Swap by swap: a minibinder against a GntR family regulator

The target is a GntR family transcriptional regulator from Bacillales.

Target sequence: MGMEPGAKLIKTEVLTLPVYLQKITGIKDAVHIKRLRYADNIPIGVENNYYPVELGEKIKQYDLNKVSLYDLLEQELGIMSIEAEQKIRSKQVKKGDSKLLKVSPTTSVLIAERKLMDLNGHFVEYERAAYRADMYSFNIKLSRKK

Starting binder sequence: GIREVTIRARRLSPNRVRVTLDIVDERGNIRRIEREVDAPESPVYPFLPQAGSSTVIPPPPGEEEVEVTIRASS

Predicted complex (target, then binder):
Amino acid sequence: MGMEPGAKLIKTEVLTLPVYLQKITGIKDAVHIKRLRYADNIPIGVENNYYPVELGEKIKQYDLNKVSLYDLLEQELGIMSIEAEQKIRSKQVKKGDSKLLKVSPTTSVLIAERKLMDLNGHFVEYERAAYRADMYSFNIKLSRKK
Amino acid sequence: GIREVTIRARRLSPNRVRVTLDIVDERGNIRRIEREVDAPESPVYPFLPQAGSSTVIPPPPGEEEVEVTIRASS
């Protein structure tokens, strides 16, 4: 009860990116990290993260079942992002993801795609994540302040 | 309804970040909201929302408060 959100490492690999990811990231080879997000032992999302090989090899040295990748980049690896883009839309869950999330293949997910660039304008991270839309939403509040 | 939201965060200077939202409704109409905020020496990714949480960006003086929620139709 009251458990913190968690992650489970599904796999890591080094690969030559398919062309569409090369276009998105601007790099040819990457470290791919796939994780299952959960809350209170319920799977809520599948996250696929891609990094330049040198950076990704450093990331792999940490316990990927425990670390926050955001905190790792900033606090441990000294990566300062100066540009980020995120696109969010609804889609039907992919077949493999439906099995990991333990949902029917007709289930809707929110797809969040994110790209980060560092101080020099170099690619840092691309993430494609799928979250159960029946449990979660994305909220942005542009509030009047003070 | 909302079909798609694109959020961009870009550091303009050591103290300033620009956040832009492009909101596409179910009819394909696009609304753009842009804010500049004080954010000294911080990375920009915290301005991107995470699933199940909210990101709050104060509006400039004289501008209207706006809330955007993205969810699948139930």

All structures and outcomes here are computed, and none has been measured in the lab.

1. Carrying E67D+I70K, the complex is predicted to be less stable than with the starting binder. Binder I70 lies against target I88 and F138 and makes a backbone hydrogen bond with F138, whereas lysine finds no lasting contact. Shortening binder E67 to aspartate gives up its contact with target K141, and nearby T69 loses its hydrogen bond to target N139. A charge in a hydrophobic spot is the likely culprit, though the two swaps can't be separated.

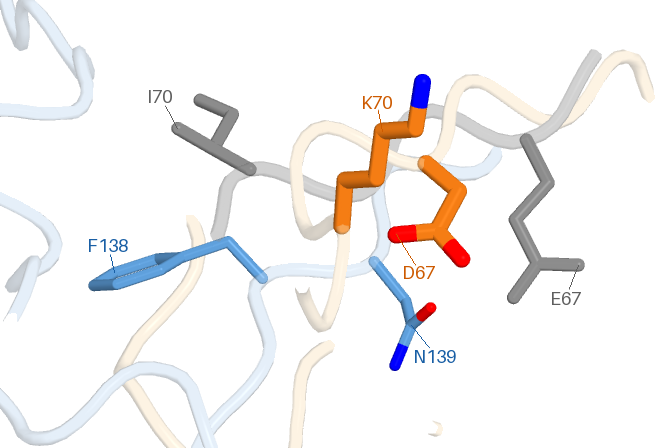
E67D+I70K near target F138 and N139, with the old binder laid onto the new pose; old side chains are gray, new ones orange and target residues blue. Here and below, any dashes link polar atoms that lie close in one sampled model; the text follows the consensus of the predictions, so the two can differ.

2. Here's the takeaway for R11N+Y45I: predicted binding deteriorates sharply. In the starting binder, R11 on the first strand pairs its backbone with target I82, while loop residue Y45 rests against target Y70 and L116 and hydrogen bonds to S81. The variant can't be placed on the target with any confidence, so there are no reliable new contacts to explain the drop.

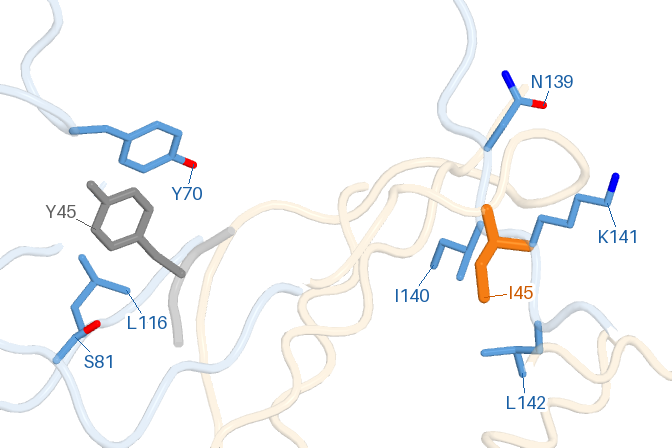
Y45I, with the variant laid onto the earlier pose, shown with target residues including Y70, S81 and L116.

3. If I had to sum up the prediction for R8Y+L48R in a word, it'd be worse. Tyrosine at binder position 8 still touches target E85 but can't form arginine's salt bridge. In the binder's loop, L48 sits against target A84, Q86 and R114; the new arginine instead reaches target Y70 and forms a salt bridge with D71. Binder P49 also loses its backbone hydrogen bond to target Q86. The new charge pair apparently doesn't pay for these losses.

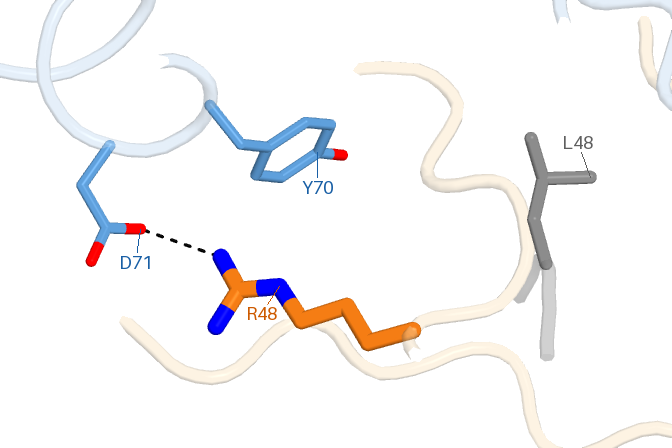
L48R with target Y70 and D71, the old binder laid onto the new pose.

4. Following S42T+V44W, the target is expected to be bound less well than by the starting binder. Threonine makes fuller contact with target M80, and tryptophan covers the same target stretch as valine, S81 through A84. However, the hydrogen bonds from binder position 44 to target S81 disappear, and binder Y45 comes off target L116. My guess is that the bulky ring pushes the loop backbone out of place.

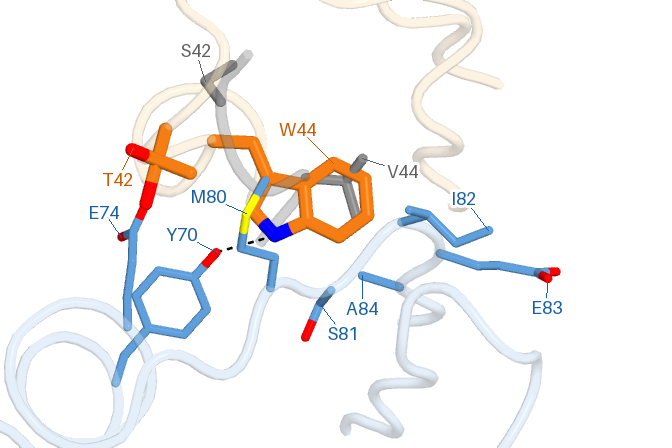
S42T+V44W beside target M80 through A84, with Y70 and E74 also drawn.

5. The E65P variant brings no predicted gain and no loss. Binder E65, in the loop before the last strand, leans on target K141, while proline only grazes K141 through S143. Binder I33 also loses touch with target L142. Neither contact seems to matter much here, and the starting binder remains the best design so far.

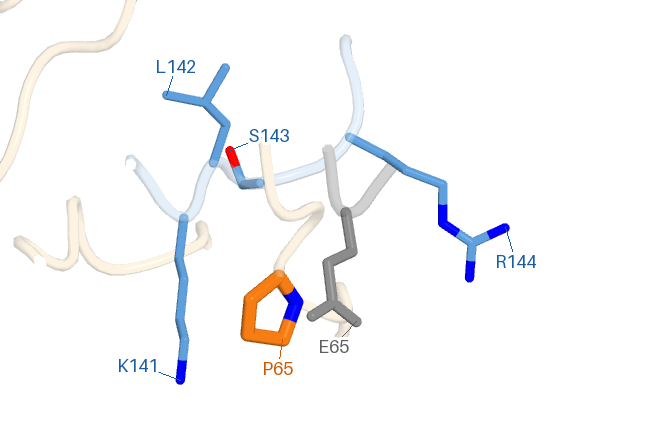
E65P alongside target K141 through R144.

6. What P59L does to predicted binding is strengthen it. Proline in this binder loop touches only target S143. Leucine lies against both L142 and S143 and adds a backbone hydrogen bond with S143. Proline has no backbone NH to donate, so replacing it plausibly helps extend the pairing between the chains. The surroundings shift too: binder E65 gains hydrogen bonds to target S143 and R144, binder R35 replaces L21 and I33 against target L142, and binder V56 leaves target K141. P59L is carried forward.

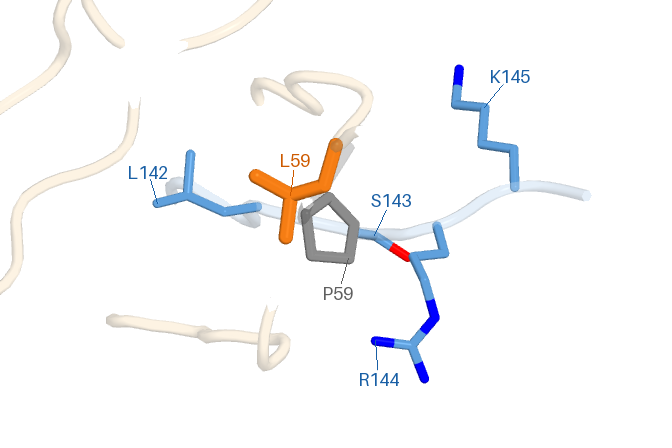
P59L alongside target L142 through K145.

7. With S42G+Y45Q added, the modelled complex appears more stable than that of the best design so far. Going in, binder Y45 contacts target Y70 and hydrogen bonds to E74 and S81. Glutamine gives up those bonds but fits against both Y70 and L116. Position 42 only skims the target as either serine or glycine. Elsewhere, binder A51 picks up target Y136, and binder V44 stops packing against target S81. A slimmer side chain and a more flexible backbone may let the loop settle better, but neither swap can take the credit alone. Both are carried forward with P59L.

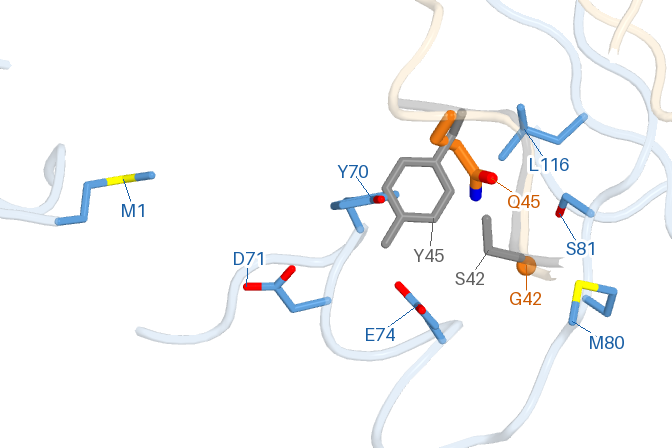
S42G+Y45Q among target residues including Y70, E74, M80, S81 and L116.

8. The takeaway for R27A+Q50A is that predicted binding holds steady. Binder R27 has no consistent contact with the target, and Q50 by now only brushes target S137 and F138. The alanines behave the same way, which suggests that neither loop side chain contributes much. These swaps aren't kept.

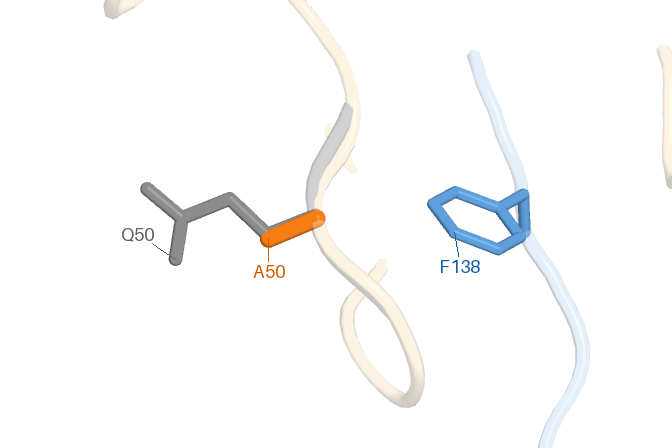
Q50A near target F138.

9. Summing up R8F+E63W, the prediction is much worse. Phenylalanine at binder position 8 stays against target E85 but loses the salt bridge, just as tyrosine does in design 3. Tryptophan at binder position 63 trades a hydrogen bond with target R144 for packing along S143 through K145. Despite a few other new contacts, binder T6, V44 and Q45 come away from target E85, E83 and L116, respectively. Aromatic bulk looks like a poor substitute for polar partners on these charged patches.

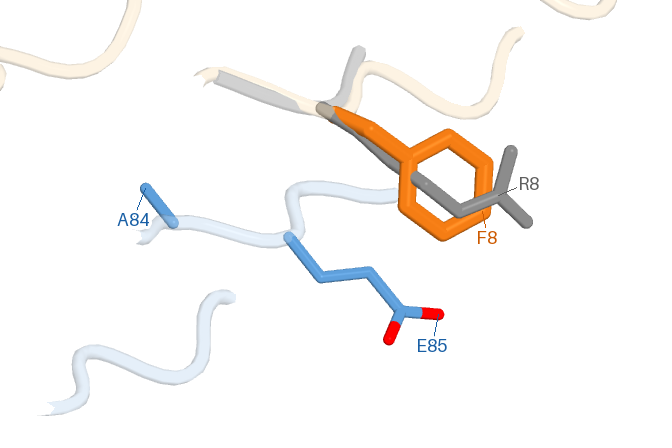
R8F next to target A84 and E85.

10. Following A51P+T55L, the target is predicted to be bound about as well as by the best design so far. Proline occupies the same aromatic patch as alanine, formed by target Y131, Y136 and F138. Leucine on the binder's fourth strand preserves the backbone hydrogen bonds to target N139 and K141 and adds contact with I140. That extra hydrophobic contact brings no evident benefit, and the pair isn't adopted.

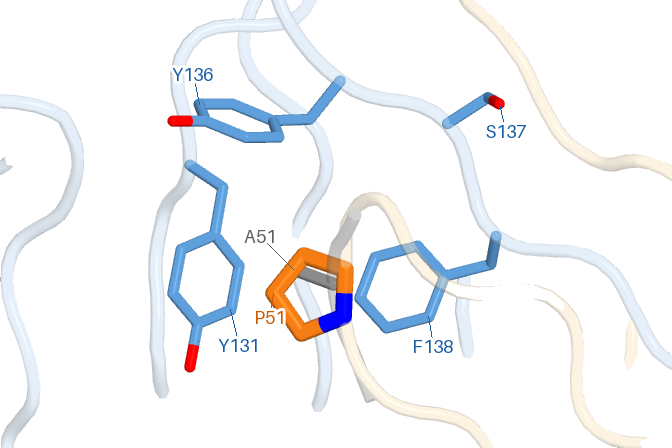
A51P with target Y131, Y136, S137 and F138.

11. The E4D+T69N variant comes out even in predicted binding. On the binder's first strand, aspartate keeps a negative charge beside target K87 and R89, as glutamate does. On the last strand, asparagine loses threonine's hydrogen bond to target N139 and makes only glancing contact. That bond seems dispensable in this setting, and the best design so far is unchanged.

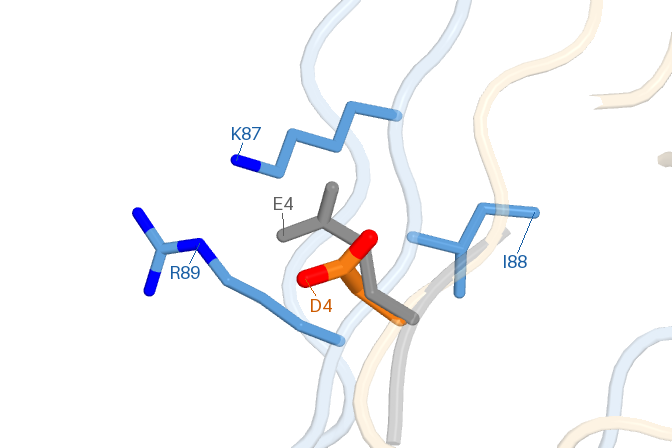
E4D beside target K87, I88 and R89.

12. What P43L+S54D does to predicted binding is weaken it. Leucine touches target E74 and M80 just as proline does, but its binder neighbor V44 loses the backbone hydrogen bond with target S81, as in design 4. Aspartate at binder position 54 stays against target N139 without serine's hydrogen bond. Either loss could account for the result.

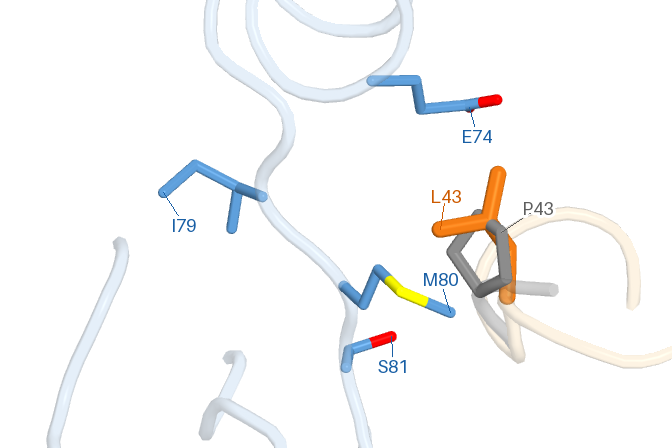
P43L near target E74, I79, M80 and S81.

13. Carrying P43S, the modelled complex appears about as stable as that of the best design so far. Serine gives up proline's contacts with target E74 and M80, and instead touches S81 and hydrogen bonds to its backbone. It looks like an even trade, so the loss in design 12 probably isn't due simply to removing proline. The binder keeps P43.

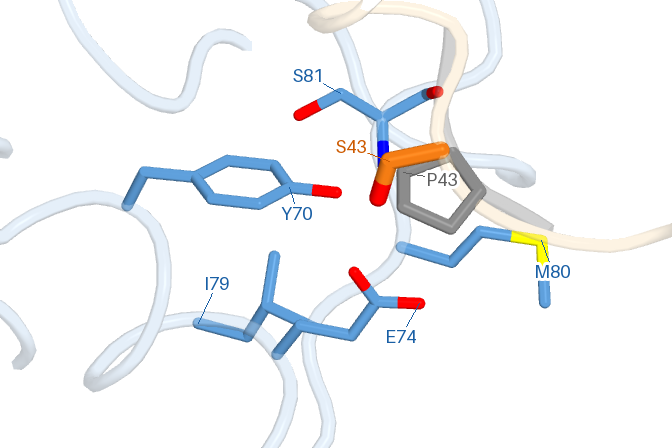
P43S with target Y70, E74 and I79 through S81.

14. Here's the takeaway for Q45N: computed binding holds steady. Asparagine is one methylene shorter, and it still reaches target Y70 but no longer L116. Several weaker designs also lose the L116 contact, but this single swap suggests that losing it isn't enough to explain them. The binder keeps Q45.

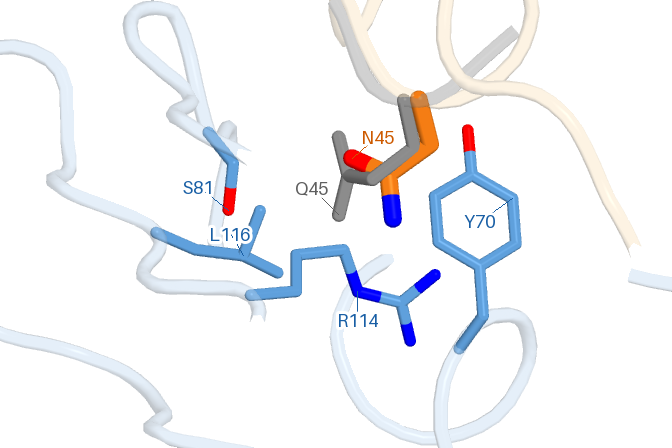
Q45N among target Y70, S81, R114 and L116.

15. If I had to sum up E63K+E65D, I'd say far worse in predicted binding. Binder E63 hydrogen bonds with target R144, while lysine hardly reaches it and brings a like charge. Aspartate at binder position 65 gains a salt bridge to R144 but loses glutamate's hydrogen bond to target S143. Farther away, binder L48 comes off target A84 and Q86. The charge reversal is a reasonable suspect, though it isn't tested alone and the local contacts don't explain the distant shift.

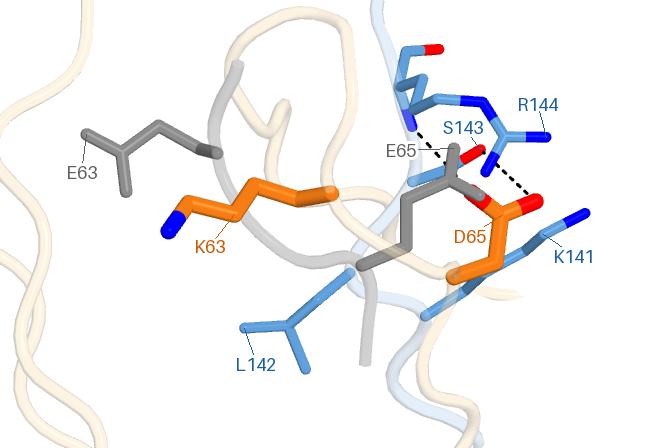
E63K+E65D beside target K141 through R144, the old binder laid onto the new pose.

16. Following A9K+L48P, the target is expected to be bound far less well than by the best design so far. Lysine at binder position 9 retains the backbone hydrogen bond with target A84. Proline, however, abandons leucine's seat on target A84, Q86 and R114 and only grazes F138. Binder F47 takes over P49's contacts with target Q86 and I140, as though the loop has slipped by one residue. That points toward L48P, although a cost from the lysine can't be excluded.

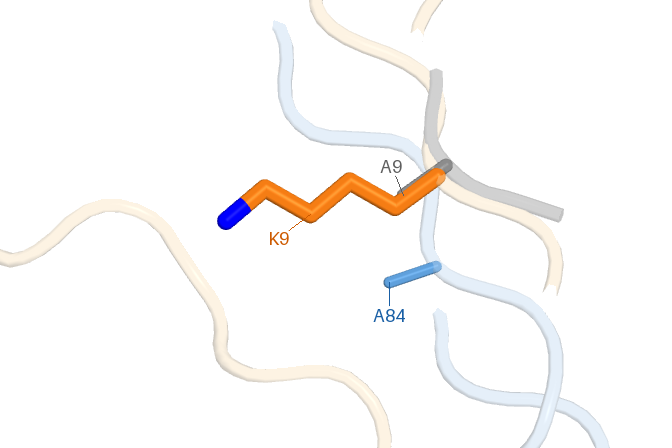
A9K next to target A84.

The best design overall is design 7, which carries S42G+Y45Q+P59L. It is predicted to bind far better than the starting binder, and its interface is modelled with confidence.

Final binder sequence: GIREVTIRARRLSPNRVRVTLDIVDERGNIRRIEREVDAPEGPVQPFLPQAGSSTVIPLPPGEEEVEVTIRASS

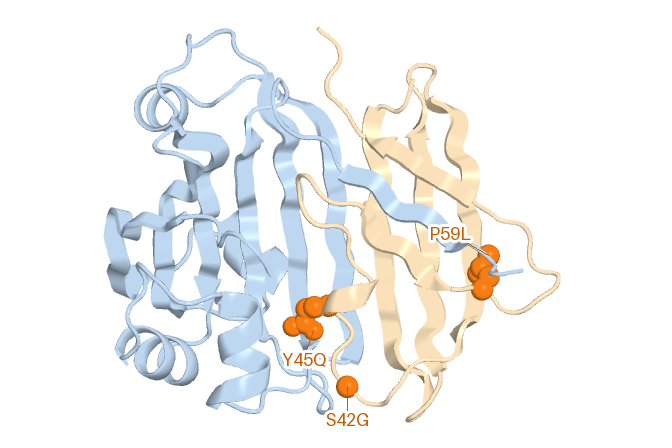
The whole final complex, with the target pale blue, the binder pale orange and the side chains changed by S42G+Y45Q+P59L as orange spheres.

So what does this target want? The predictions favor a binder that pairs its backbone with two target stretches. Binder V5, I7, A9, R11 and V44 follow target S81 through I88, while binder G52, T55, I57, L59, V66, V68 and I70 follow target S137 through S143. Leucine in place of proline at 59, offering both a backbone NH and a hydrophobic side chain, is the only gain traced to a single swap.

For the other binder side chains, the evidence comes mostly from paired swaps. It favors hydrophobic L48 against target A84, Q86 and R114, hydrophobic I70 against target I88, a positive R8 opposite target E85, and glutamates at 63 and 65 beside target S143 and R144. With glycine at binder position 42, either glutamine or asparagine suits position 45. Binder positions 4, 27, 50, 51, 55 and 69 tolerate the swaps tried, and 43 accepts serine.

The predictions disfavor designs that put a positive charge at binder position 48, 63 or 70, proline at 48, or an aromatic ring at 8, 44 or 63, as well as the pairs R11N+Y45I and P43L+S54D. Several of those designs gain new contacts and still fare worse, so check what a swap does to the existing backbone hydrogen bonds before crediting what it adds.